Mutating a minibinder against a dipeptidylpeptidase IV N-terminal domain-containing protein

The target was a dipeptidylpeptidase IV N-terminal domain-containing protein from candidate division KSB1 bacterium 4572_119.

Target sequence: MDPDGSNQRQLTFTPDWQEGGSFFMPDNESIIFRAWKKEVEGQRGMPMTIFTIKDDGTGLKQITHDEGTNWAPFPAPDGKHFVFVKVLPPHNFEIFLMNLETGEQRQLTFNKAFDGFPVISPDGQTLVFASSRDAAPGERSLTLYLMDVSSLNLAAK

Starting minibinder sequence: STRVLTKTIIVPVDDLDDIYYEFSDEVIEYAQEVLRLLEGGRRIERVRVTFEELDDDDDDDGIPVRVTLRIEFEDD

Predicted structure:
């Protein structure tokens, strides 16, 4: 095993799984990421699950438990929340906030256009996300939006 | 004066209906650059990501898509 616990194998799963979209949590010891089974790749509505793990490969924890597509996690500076994209039926991408301690989820965006790629500013006050709500008919384009999320108290302690 | 930052990448996409899954890291980095510009006091005029399907001369690796990330801002 390499010194950091990473090598050519997947750290936490059998060869049937893929992982991506990883970020260190603010504690610099845990990593939040998404994972999915290779067998579902390319399927519409591909199931994806969000996990955390310590950077030494121990302490794997499943964070989302539904069969839907849970995608693009981004940790809040407080180390207790993260934002992510959930695909709502039939094919509606929306940004959610999740509390890692309680499991409570809260929807943040409500426009039926695509809303995704969330990023929280380092001070915890601003959510940036991409949306197709301003795309012309037939155009594949996204515009970035800013949302004041200071009322959610996401700043580092 | 107006400045434009443009970044373009080519991404193979297996299914155009799921195009957004294939380049999230790039859009995330782009969103973080927008935040850096705002923290620097810049006025952002327009921010867009566009996708253009390219001709596929080889059908073995999915559909090549040009992703263009563009920021227009005032630089003084």
């Amino acid at each position: 095993m390499d010194p950091d616990g990473s090598n050519q194998r997947q750290l936490t799963f059998t060869p049937d799984w893929q992982e991506g979209g990883s970020f260190f949590m603010p504690d610099n010891e845990s990593i939040i990421f998404r994972a999915w089974k290779k067998e579902v790749e390319g399927q519409r509505g591909m199931p994806m699950t969000i996990f955390t793990i310590k950077d030494d490969g121990t302490g794997l924890k499943q964070i989302t438990h539904d069969e839907g597509t849970n995608w693009a996690p981004f940790p809040a500076p407080d180390g207790k929340h993260f934002v992510f994209v959930k695909v709502l039926p039939p094919h509606n991408f929306e940004i959610f906030l999740m509390n890692l301690e309680t499991g409570e989820q809260r929807q943040l965006t409500f426009n039926k256009a695509f809303d995704g790629f969330p990023v929280i500013s380092p001070d915890g006050q601003t959510l940036v996300f991409a949306s197709s709500r301003d795309a012309a008919p037939g155009e594949r384009s996204l515009t970035l939006y800013l949302m004041d999320v200071s009322s959610l108290n996401l700043a580092a302690k | 004066s107006t400045r434009v930052l443009t970044k373009t990448i080519i991404v193979p996409v297996d299914d155009l209906d799921d195009i957004y899954y294939e380049f999230s890291d790039e859009v995330i980095e782009y969103a973080q650059e927008v935040l850096r510009l705002l923290e620097g006091g810049r006025r952002i005029e327009r921010v867009r990501v566009t996708f253009e399907e390219l001709d596929d001369d080889d059908d073995d690796d999915g559909i090549p898509v040009r992703v263009t990330l563009r920021i227009e801002f005032e630089d003084d």

All structures and effects on binding described here were computed, and none was measured in an experiment.

The first mutant was Ser24Ala + Tyr30Asn + Gln32Glu, all in the binder's first helix. Ser24 had rested against the target's Trp71 and Phe117, Tyr30 had grazed its Leu144, and Gln32 had contacted its Val119. Computed binding went down sharply from that of the starting design. The mutant could not be placed reliably on the target, so its contacts were unknown and no single mutation could be blamed.

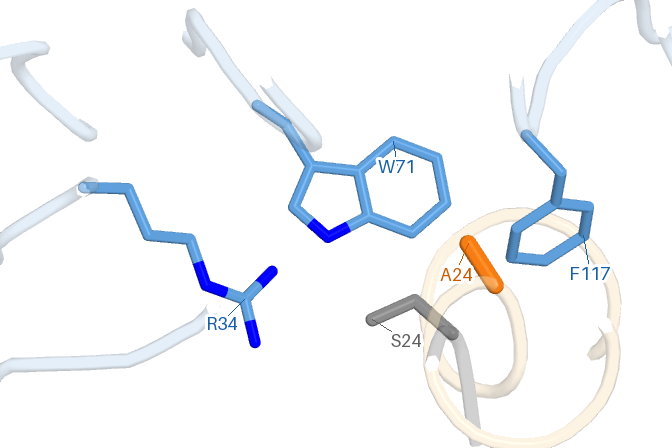
Binder Ser24Ala, overlaid on the earlier pose near target Arg34, Trp71 and Phe117, with the old side chain gray, the new one orange and target residues blue. Each close-up shows one of several predicted models, with close polar atoms joined by dashes; the discussion ignores those that don't recur across predictions.

Ile28Phe + Tyr30Trp + Val47Tyr introduced large aromatic side chains. On the helix, Ile28 had sat among the target's Phe23, Phe74, Phe117 and Val119, while Tyr30 had brushed target Leu144, which Val47 contacted from the binder's second strand. Predicted affinity decreased greatly, and no dependable complex emerged. The added bulk may have crowded the nonpolar surface.

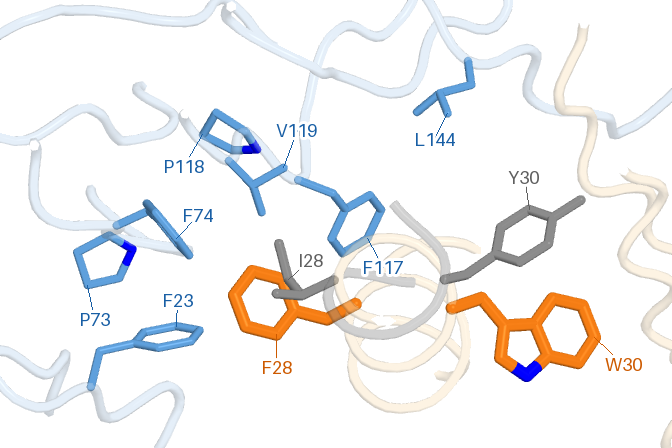
Binder Ile28Phe and Tyr30Trp near target Phe23, Phe74, Phe117, Val119 and Leu144.

In Tyr21His + Glu39Lys + Thr50Gln, the most engaged residue replaced was the helix's Tyr21, which lay against target Met48, Thr69, Trp71 and Phe93. Glu39 had only skimmed target Pro122, and Thr50 target Arg140 and Ser141. Computed binding went down, leaving the binding mode uncertain. Histidine, smaller and more polar than tyrosine, might have covered that largely hydrophobic patch less well, although its effect was not isolated.

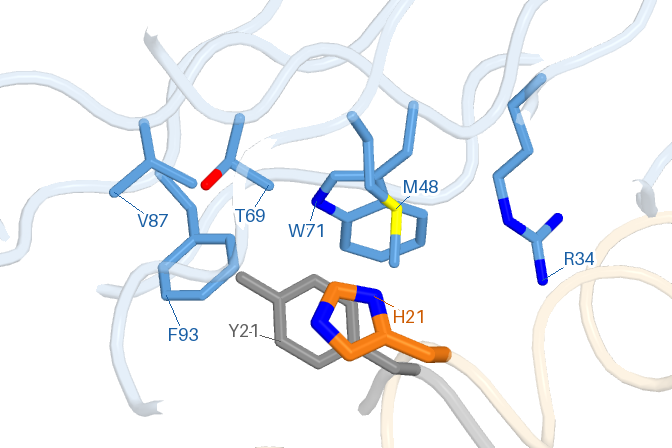
Binder Tyr21His near target Met48, Thr69, Trp71 and Phe93.

Next came Tyr30Lys + Leu35Met + Arg48Gln. Tyr30 had been at the fringe of target Leu144, the helix's Leu35 had touched target Ser121 and Val128, and Arg48 on the second strand had formed a salt bridge with target Glu139. Predicted affinity decreased, and the complex could not be modelled with confidence. Neutral glutamine cannot form a salt bridge, which was one possible cause.

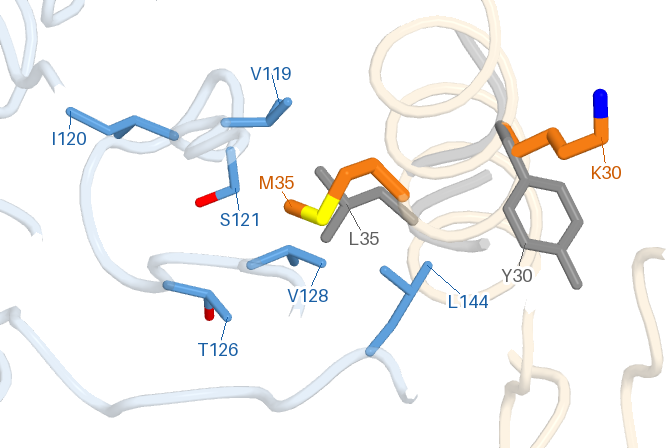
Binder Leu35Met and Tyr30Lys near target Ser121, Val128 and Leu144.

Leu35Ile changed only the branching of the side chain facing target Ser121 and Val128. Computed binding stayed about level, and the starting design remained the best so far. Isoleucine kept those contacts and also reached target Val119, suggesting that the site did not demand an exact shape.

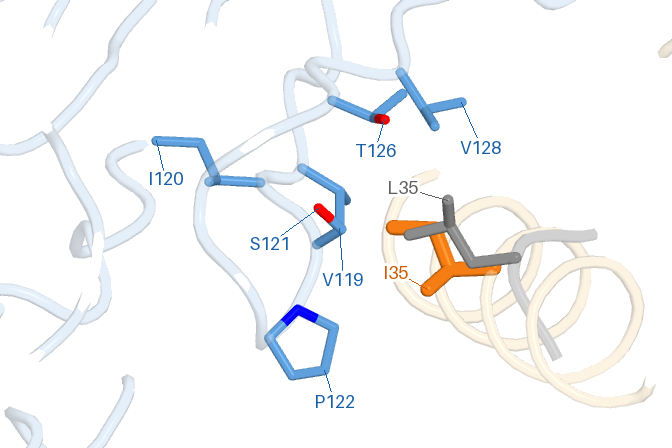
Binder Leu35Ile near target Val119, Ser121 and Val128.

Ser24Val replaced the small polar helix residue lying against target Trp71 and Phe117. Predicted affinity increased greatly, and this mutant became the best design so far. Valine touched the same rings, and its methyl groups probably suited their nonpolar faces better than a hydroxyl, which is costly to bury without a partner. Elsewhere, binder Arg48 gained a hydrogen bond to target Ser141 and binder Glu53 a salt bridge to target Arg140. The salt bridge from binder Asp17 to target Arg44 was lost, as was contact between binder Phe51 and target Ser141.

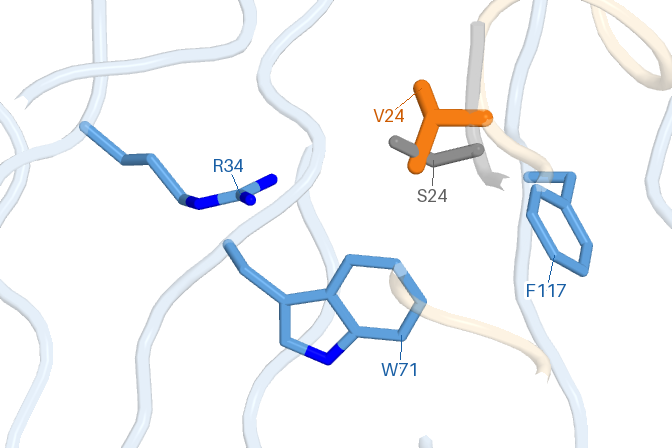
Binder Ser24Val near target Arg34, Trp71 and Phe117.

Val34Ile + Thr50Arg + Phe51Ile was built on the Val24 design. The helix's Val34 had contacted target Leu144. On the second strand, Thr50 had touched target Ser141, while Phe51 lay against target Arg140 and Leu142 and made a backbone hydrogen bond with Arg140. Computed binding went down steeply, with no trustworthy placement of the binder. Losing the aromatic ring or bringing a positive charge near target Arg140 could each have contributed.

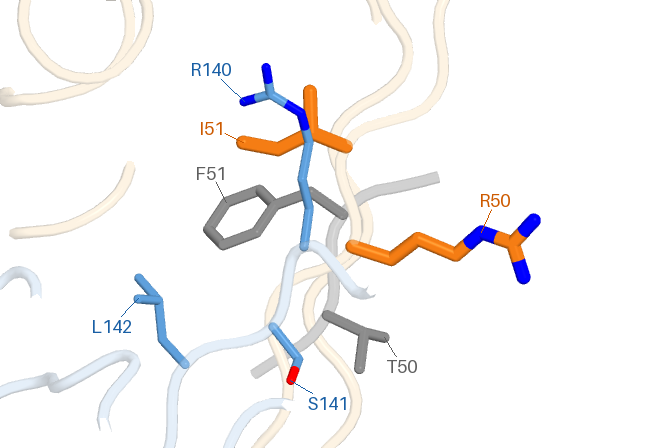
Binder Phe51Ile and Thr50Arg near target Arg140, Ser141 and Leu142.

Phe51Trp enlarged the ring that rested on target Arg140 and Leu142. Predicted affinity increased, and the mutation was carried forward with Val24. Tryptophan kept those partners and added target Ser141, although the backbone hydrogen bond was not seen in this model. Its broader ring probably covered this stretch of target more fully. On the helix, binder Tyr20, Tyr21 and Phe23 picked up contacts with target Trp71, Thr69 and Phe117, respectively.

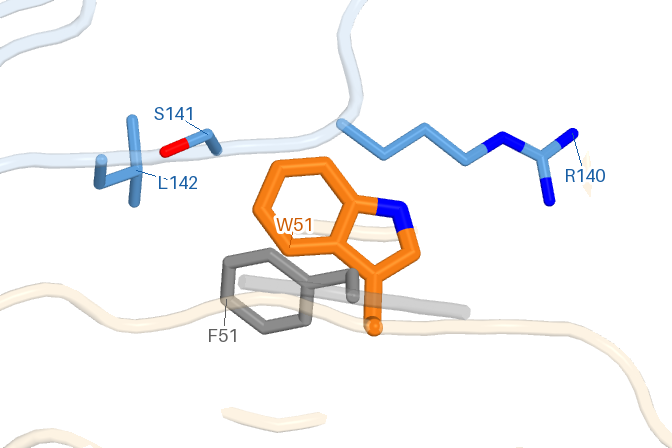
Binder Phe51Trp near target Arg140, Ser141 and Leu142.

Leu38Arg + Arg48Leu + Glu53Asp altered the helix and the second strand together. Leu38 had leaned on target Leu146, Arg48 now only grazed target Ser141, Leu142 and Thr143, and Glu53 formed the salt bridge with target Arg140. There was a large decrease in predicted affinity, and no reliable complex. Arginine would be a poor partner for a leucine, and the shorter aspartate might have fallen short of Arg140, but these explanations could not be separated.

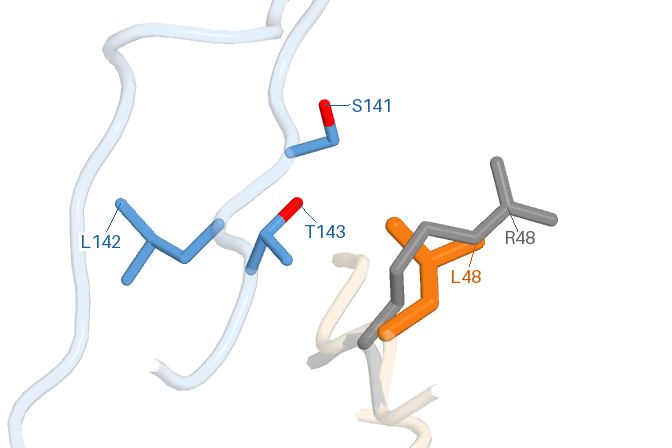
Binder Arg48Leu near target Ser141, Leu142 and Thr143.

Val24Ile added one carbon to the side chain against target Trp71 and Phe117. Computed binding went down sharply. Isoleucine kept those contacts and reached target Ala72, and binder Trp51 showed the backbone hydrogen bond to target Arg140, so the contacts did not explain the loss. Perhaps a larger side chain that branches next to the backbone had too little freedom to fit.

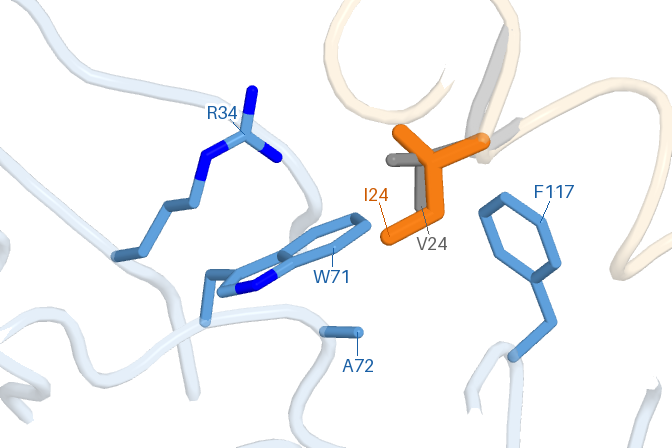
Binder Val24Ile near target Trp71, Ala72 and Phe117.

Val24Glu put a charge in place of the same valine, beside target Trp71 and Phe117. Predicted affinity was essentially unchanged, and valine was retained. Glutamate contacted those rings and target Ala72 and formed a salt bridge with target Arg34, while binder Trp51 again made its backbone hydrogen bond. Being more flexible than isoleucine, glutamate could probably lay its carbon chain along the rings, with the salt bridge offsetting the cost of burying a charge.

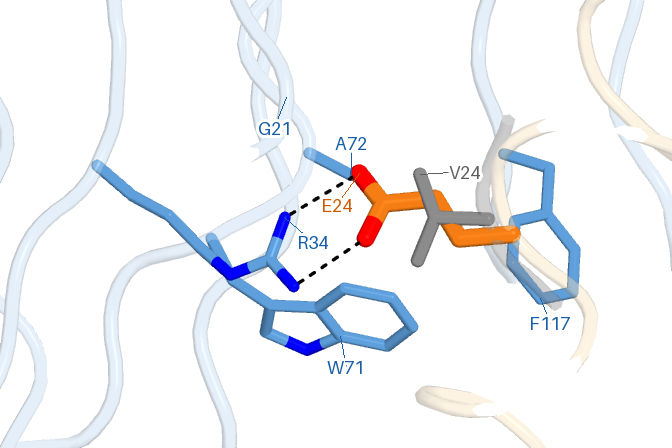
Binder Val24Glu near target Arg34, Trp71, Ala72 and Phe117.

Lys7Val changed a residue on the binder's first strand that had no stable contact with the target. Predicted affinity decreased greatly, and the binder's position became uncertain. No direct contact accounted for this, though an effect on the binder's own fold was possible.

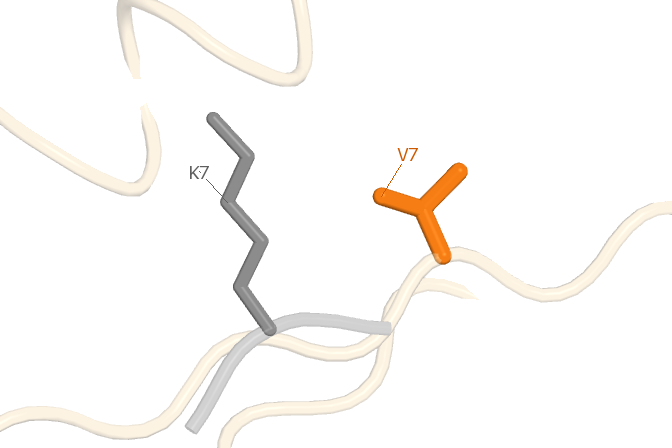
Binder Lys7Val, overlaid on the earlier pose, with no target residue close enough to be drawn.

Thr50Val + Trp51Phe + Asp59Gly followed. Thr50 had touched target Ser141, Trp51 had covered target Arg140, Ser141 and Leu142, and Asp59 lay in a loop without lasting target contact. Computed binding went down. Val50 only brushed the target, Gly59 stayed clear of it, and binder Phe23 lost target Phe117. Phe51 made the backbone hydrogen bond to target Arg140 but no longer reached Ser141. The result agreed with the earlier preference for tryptophan, although the other mutations may have contributed.

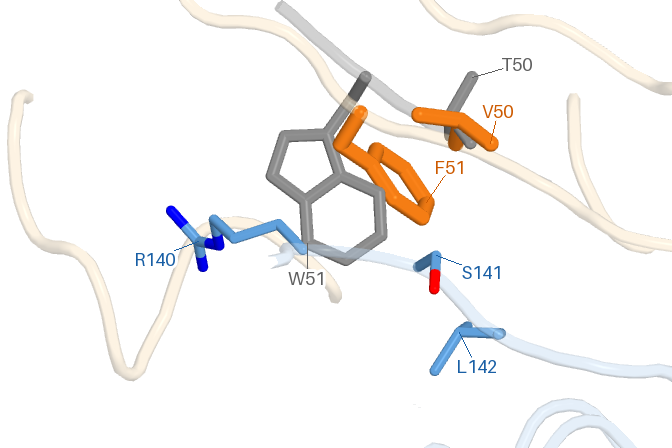
Binder Trp51Phe and Thr50Val near target Arg140, Ser141 and Leu142.

Ile28Thr + Ala31Gly + Val47Ala made three side chains smaller. On the helix, Ile28 had contacted target Phe23, Phe74, Phe117 and Val119, and Ala31 target Val119. Val47 had touched target Leu144 and hydrogen-bonded to it backbone to backbone. Predicted affinity increased, and all three mutations joined the best design so far. Thr28 kept only target Phe23 and Phe74, Gly31 made glancing contacts, and Ala47 preserved both interactions with Leu144. Binder Leu35 gained target Val119 and Thr126, suggesting that less bulk let the helix settle closer. The credit belonged to the set as a whole.

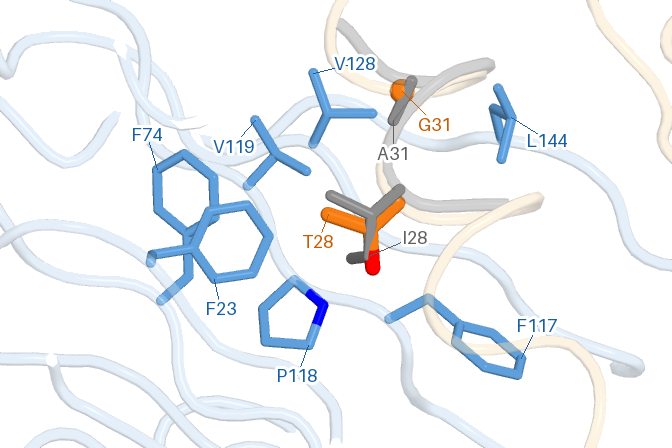
Binder Ile28Thr and Ala31Gly near target Phe23, Phe74, Phe117, Val119 and Val128.

Leu35Ala shortened the helix residue that now lay against target Val119, Ser121, Thr126 and Val128. Computed binding hardly moved, and leucine stayed. Alanine retained only Ser121, but binder Glu39 came to touch target Pro122 and hydrogen-bond to the backbone of target Asp123, despite their like charges. These contacts may have compensated, and as with isoleucine, the position appeared tolerant.

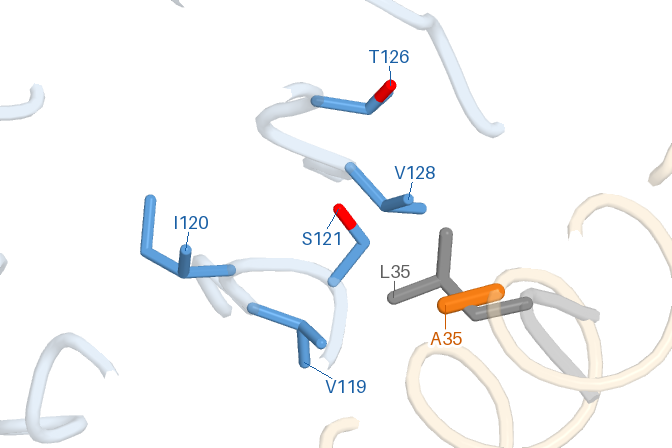
Binder Leu35Ala near target Val119, Ser121, Thr126 and Val128.

Glu33Lys reversed the charge of a helix residue with no persistent target contact. Predicted affinity remained about the same, and the mutation was not kept. Lysine did not engage the target either, so the charge here probably mattered little.

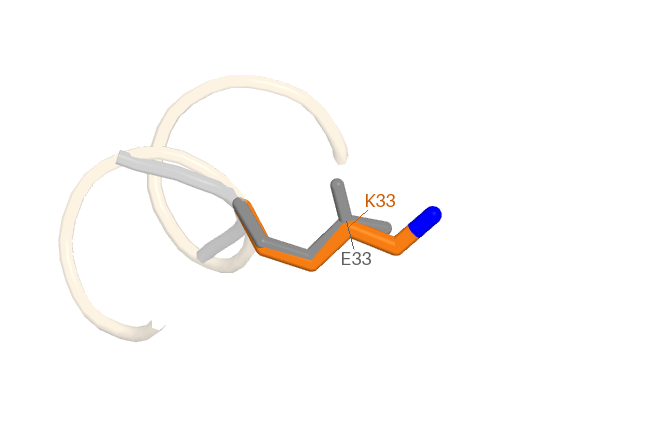
Binder Glu33Lys, with no target residue close enough to be drawn.

The next mutant was Thr28Val + Ala47Ile + Trp51Phe. Thr28 had touched target Phe23 and Phe74, Ala47 had paired with target Leu144, and Trp51 had lain along target Arg140, Ser141 and Leu142, with a backbone hydrogen bond to Arg140. Computed binding went down by a wide margin, and no convincing complex was obtained. Isoleucine may have crowded the strand pairing while phenylalanine gave up the coverage of tryptophan, but the individual effects were unresolved.

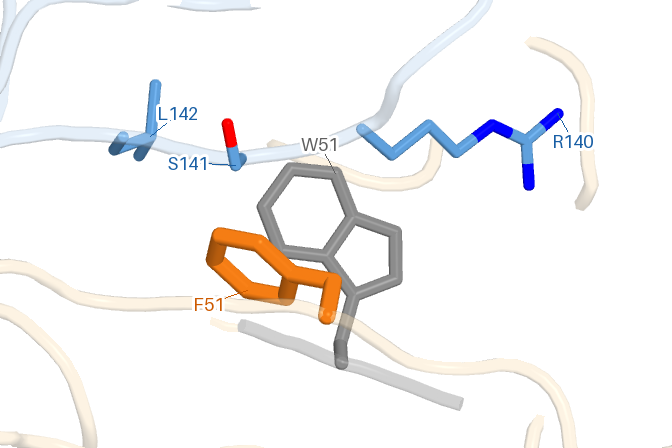
Binder Trp51Phe near target Arg140, Ser141 and Leu142.

Val24Glu + Gly62Leu + Phe73Tyr combined a helix mutation with changes in a loop and the third strand. Val24 now contacted target Trp71, Ala72 and Phe117, whereas Gly62 and Phe73 had no regular target partners. Predicted affinity held steady, so the best design so far was unchanged. Glu24 kept valine's contacts, formed a salt bridge with target Arg34 and hydrogen-bonded to the backbone of target Ala72. The backbone of binder Tyr21 lost its hydrogen bond to Arg34, and Leu62 and Tyr73 stayed out of the interface.

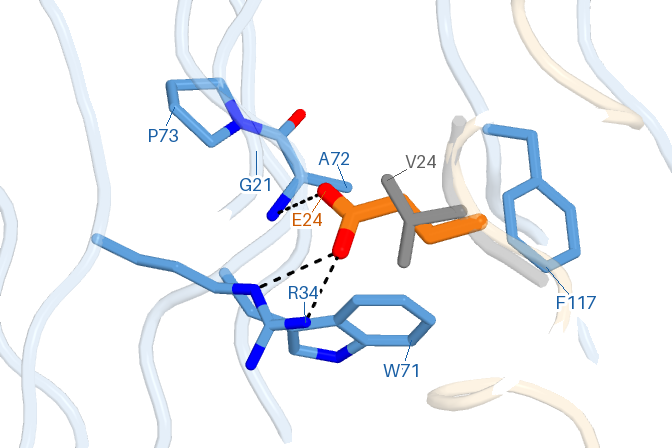
Binder Val24Glu near target Arg34, Trp71, Ala72 and Phe117.

Val24Glu was then made alone in the same design, again replacing the valine against target Trp71, Ala72 and Phe117. Computed binding showed no clear change, and valine remained. The same polar bonds appeared and the same Tyr21 bond disappeared, so target Arg34 seemed to have traded one partner for another. The matching result also suggested that Gly62Leu + Phe73Tyr had had little net effect.

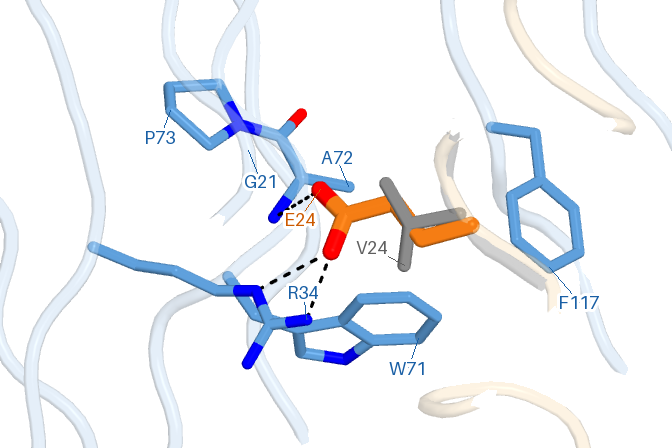
Binder Val24Glu on its own, near target Arg34, Trp71, Ala72 and Phe117.

The best design overall was Ser24Val + Ile28Thr + Ala31Gly + Val47Ala + Phe51Trp. Its interface was modelled with confidence, and its predicted affinity was far higher than that of the starting design.

Final sequence: STRVLTKTIIVPVDDLDDIYYEFVDEVTEYGQEVLRLLEGGRRIERARVTWEELDDDDDDDGIPVRVTLRIEFEDD

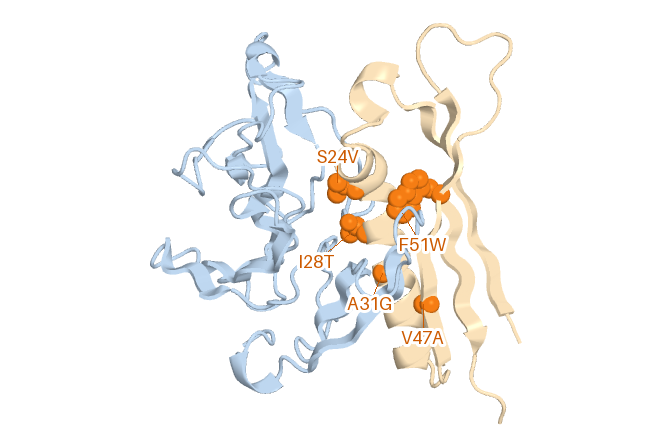
The whole final complex, with the target pale blue, the binder pale orange and side chains that differ from the start as orange spheres.

The predictions favored a binder that laid a helix across the target's aromatic and aliphatic surface and paired a strand with target residues Arg140 to Leu144. On the helix, Tyr20 and Tyr21 contacted target Trp71 and its hydrophobic neighbors, while Val27, Val34 and Leu38 covered target Phe117, Leu144 and Leu146, although none was varied alone. The clearest preference was at binder position 24, where valine far outperformed serine and isoleucine. Glutamate, able to reach target Arg34, did about as well as valine. Binder position 35 accepted leucine, isoleucine or alanine.

On the strand, the predictions favored tryptophan at binder position 51, with backbone hydrogen bonds from binder residues 47, 49 and 51 holding the pairing. Binder Arg48 and Glu53 supplied charges complementary to target Glu139 and Arg140. Small side chains at binder positions 28, 31 and 47 were favored as a group. The changes to avoid were isoleucine at 24, valine in place of Lys7 despite its lack of target contact and, less certainly because they came in combinations, added bulk at 28 and 47 or removal of the Tyr21 ring and the strand's salt bridges.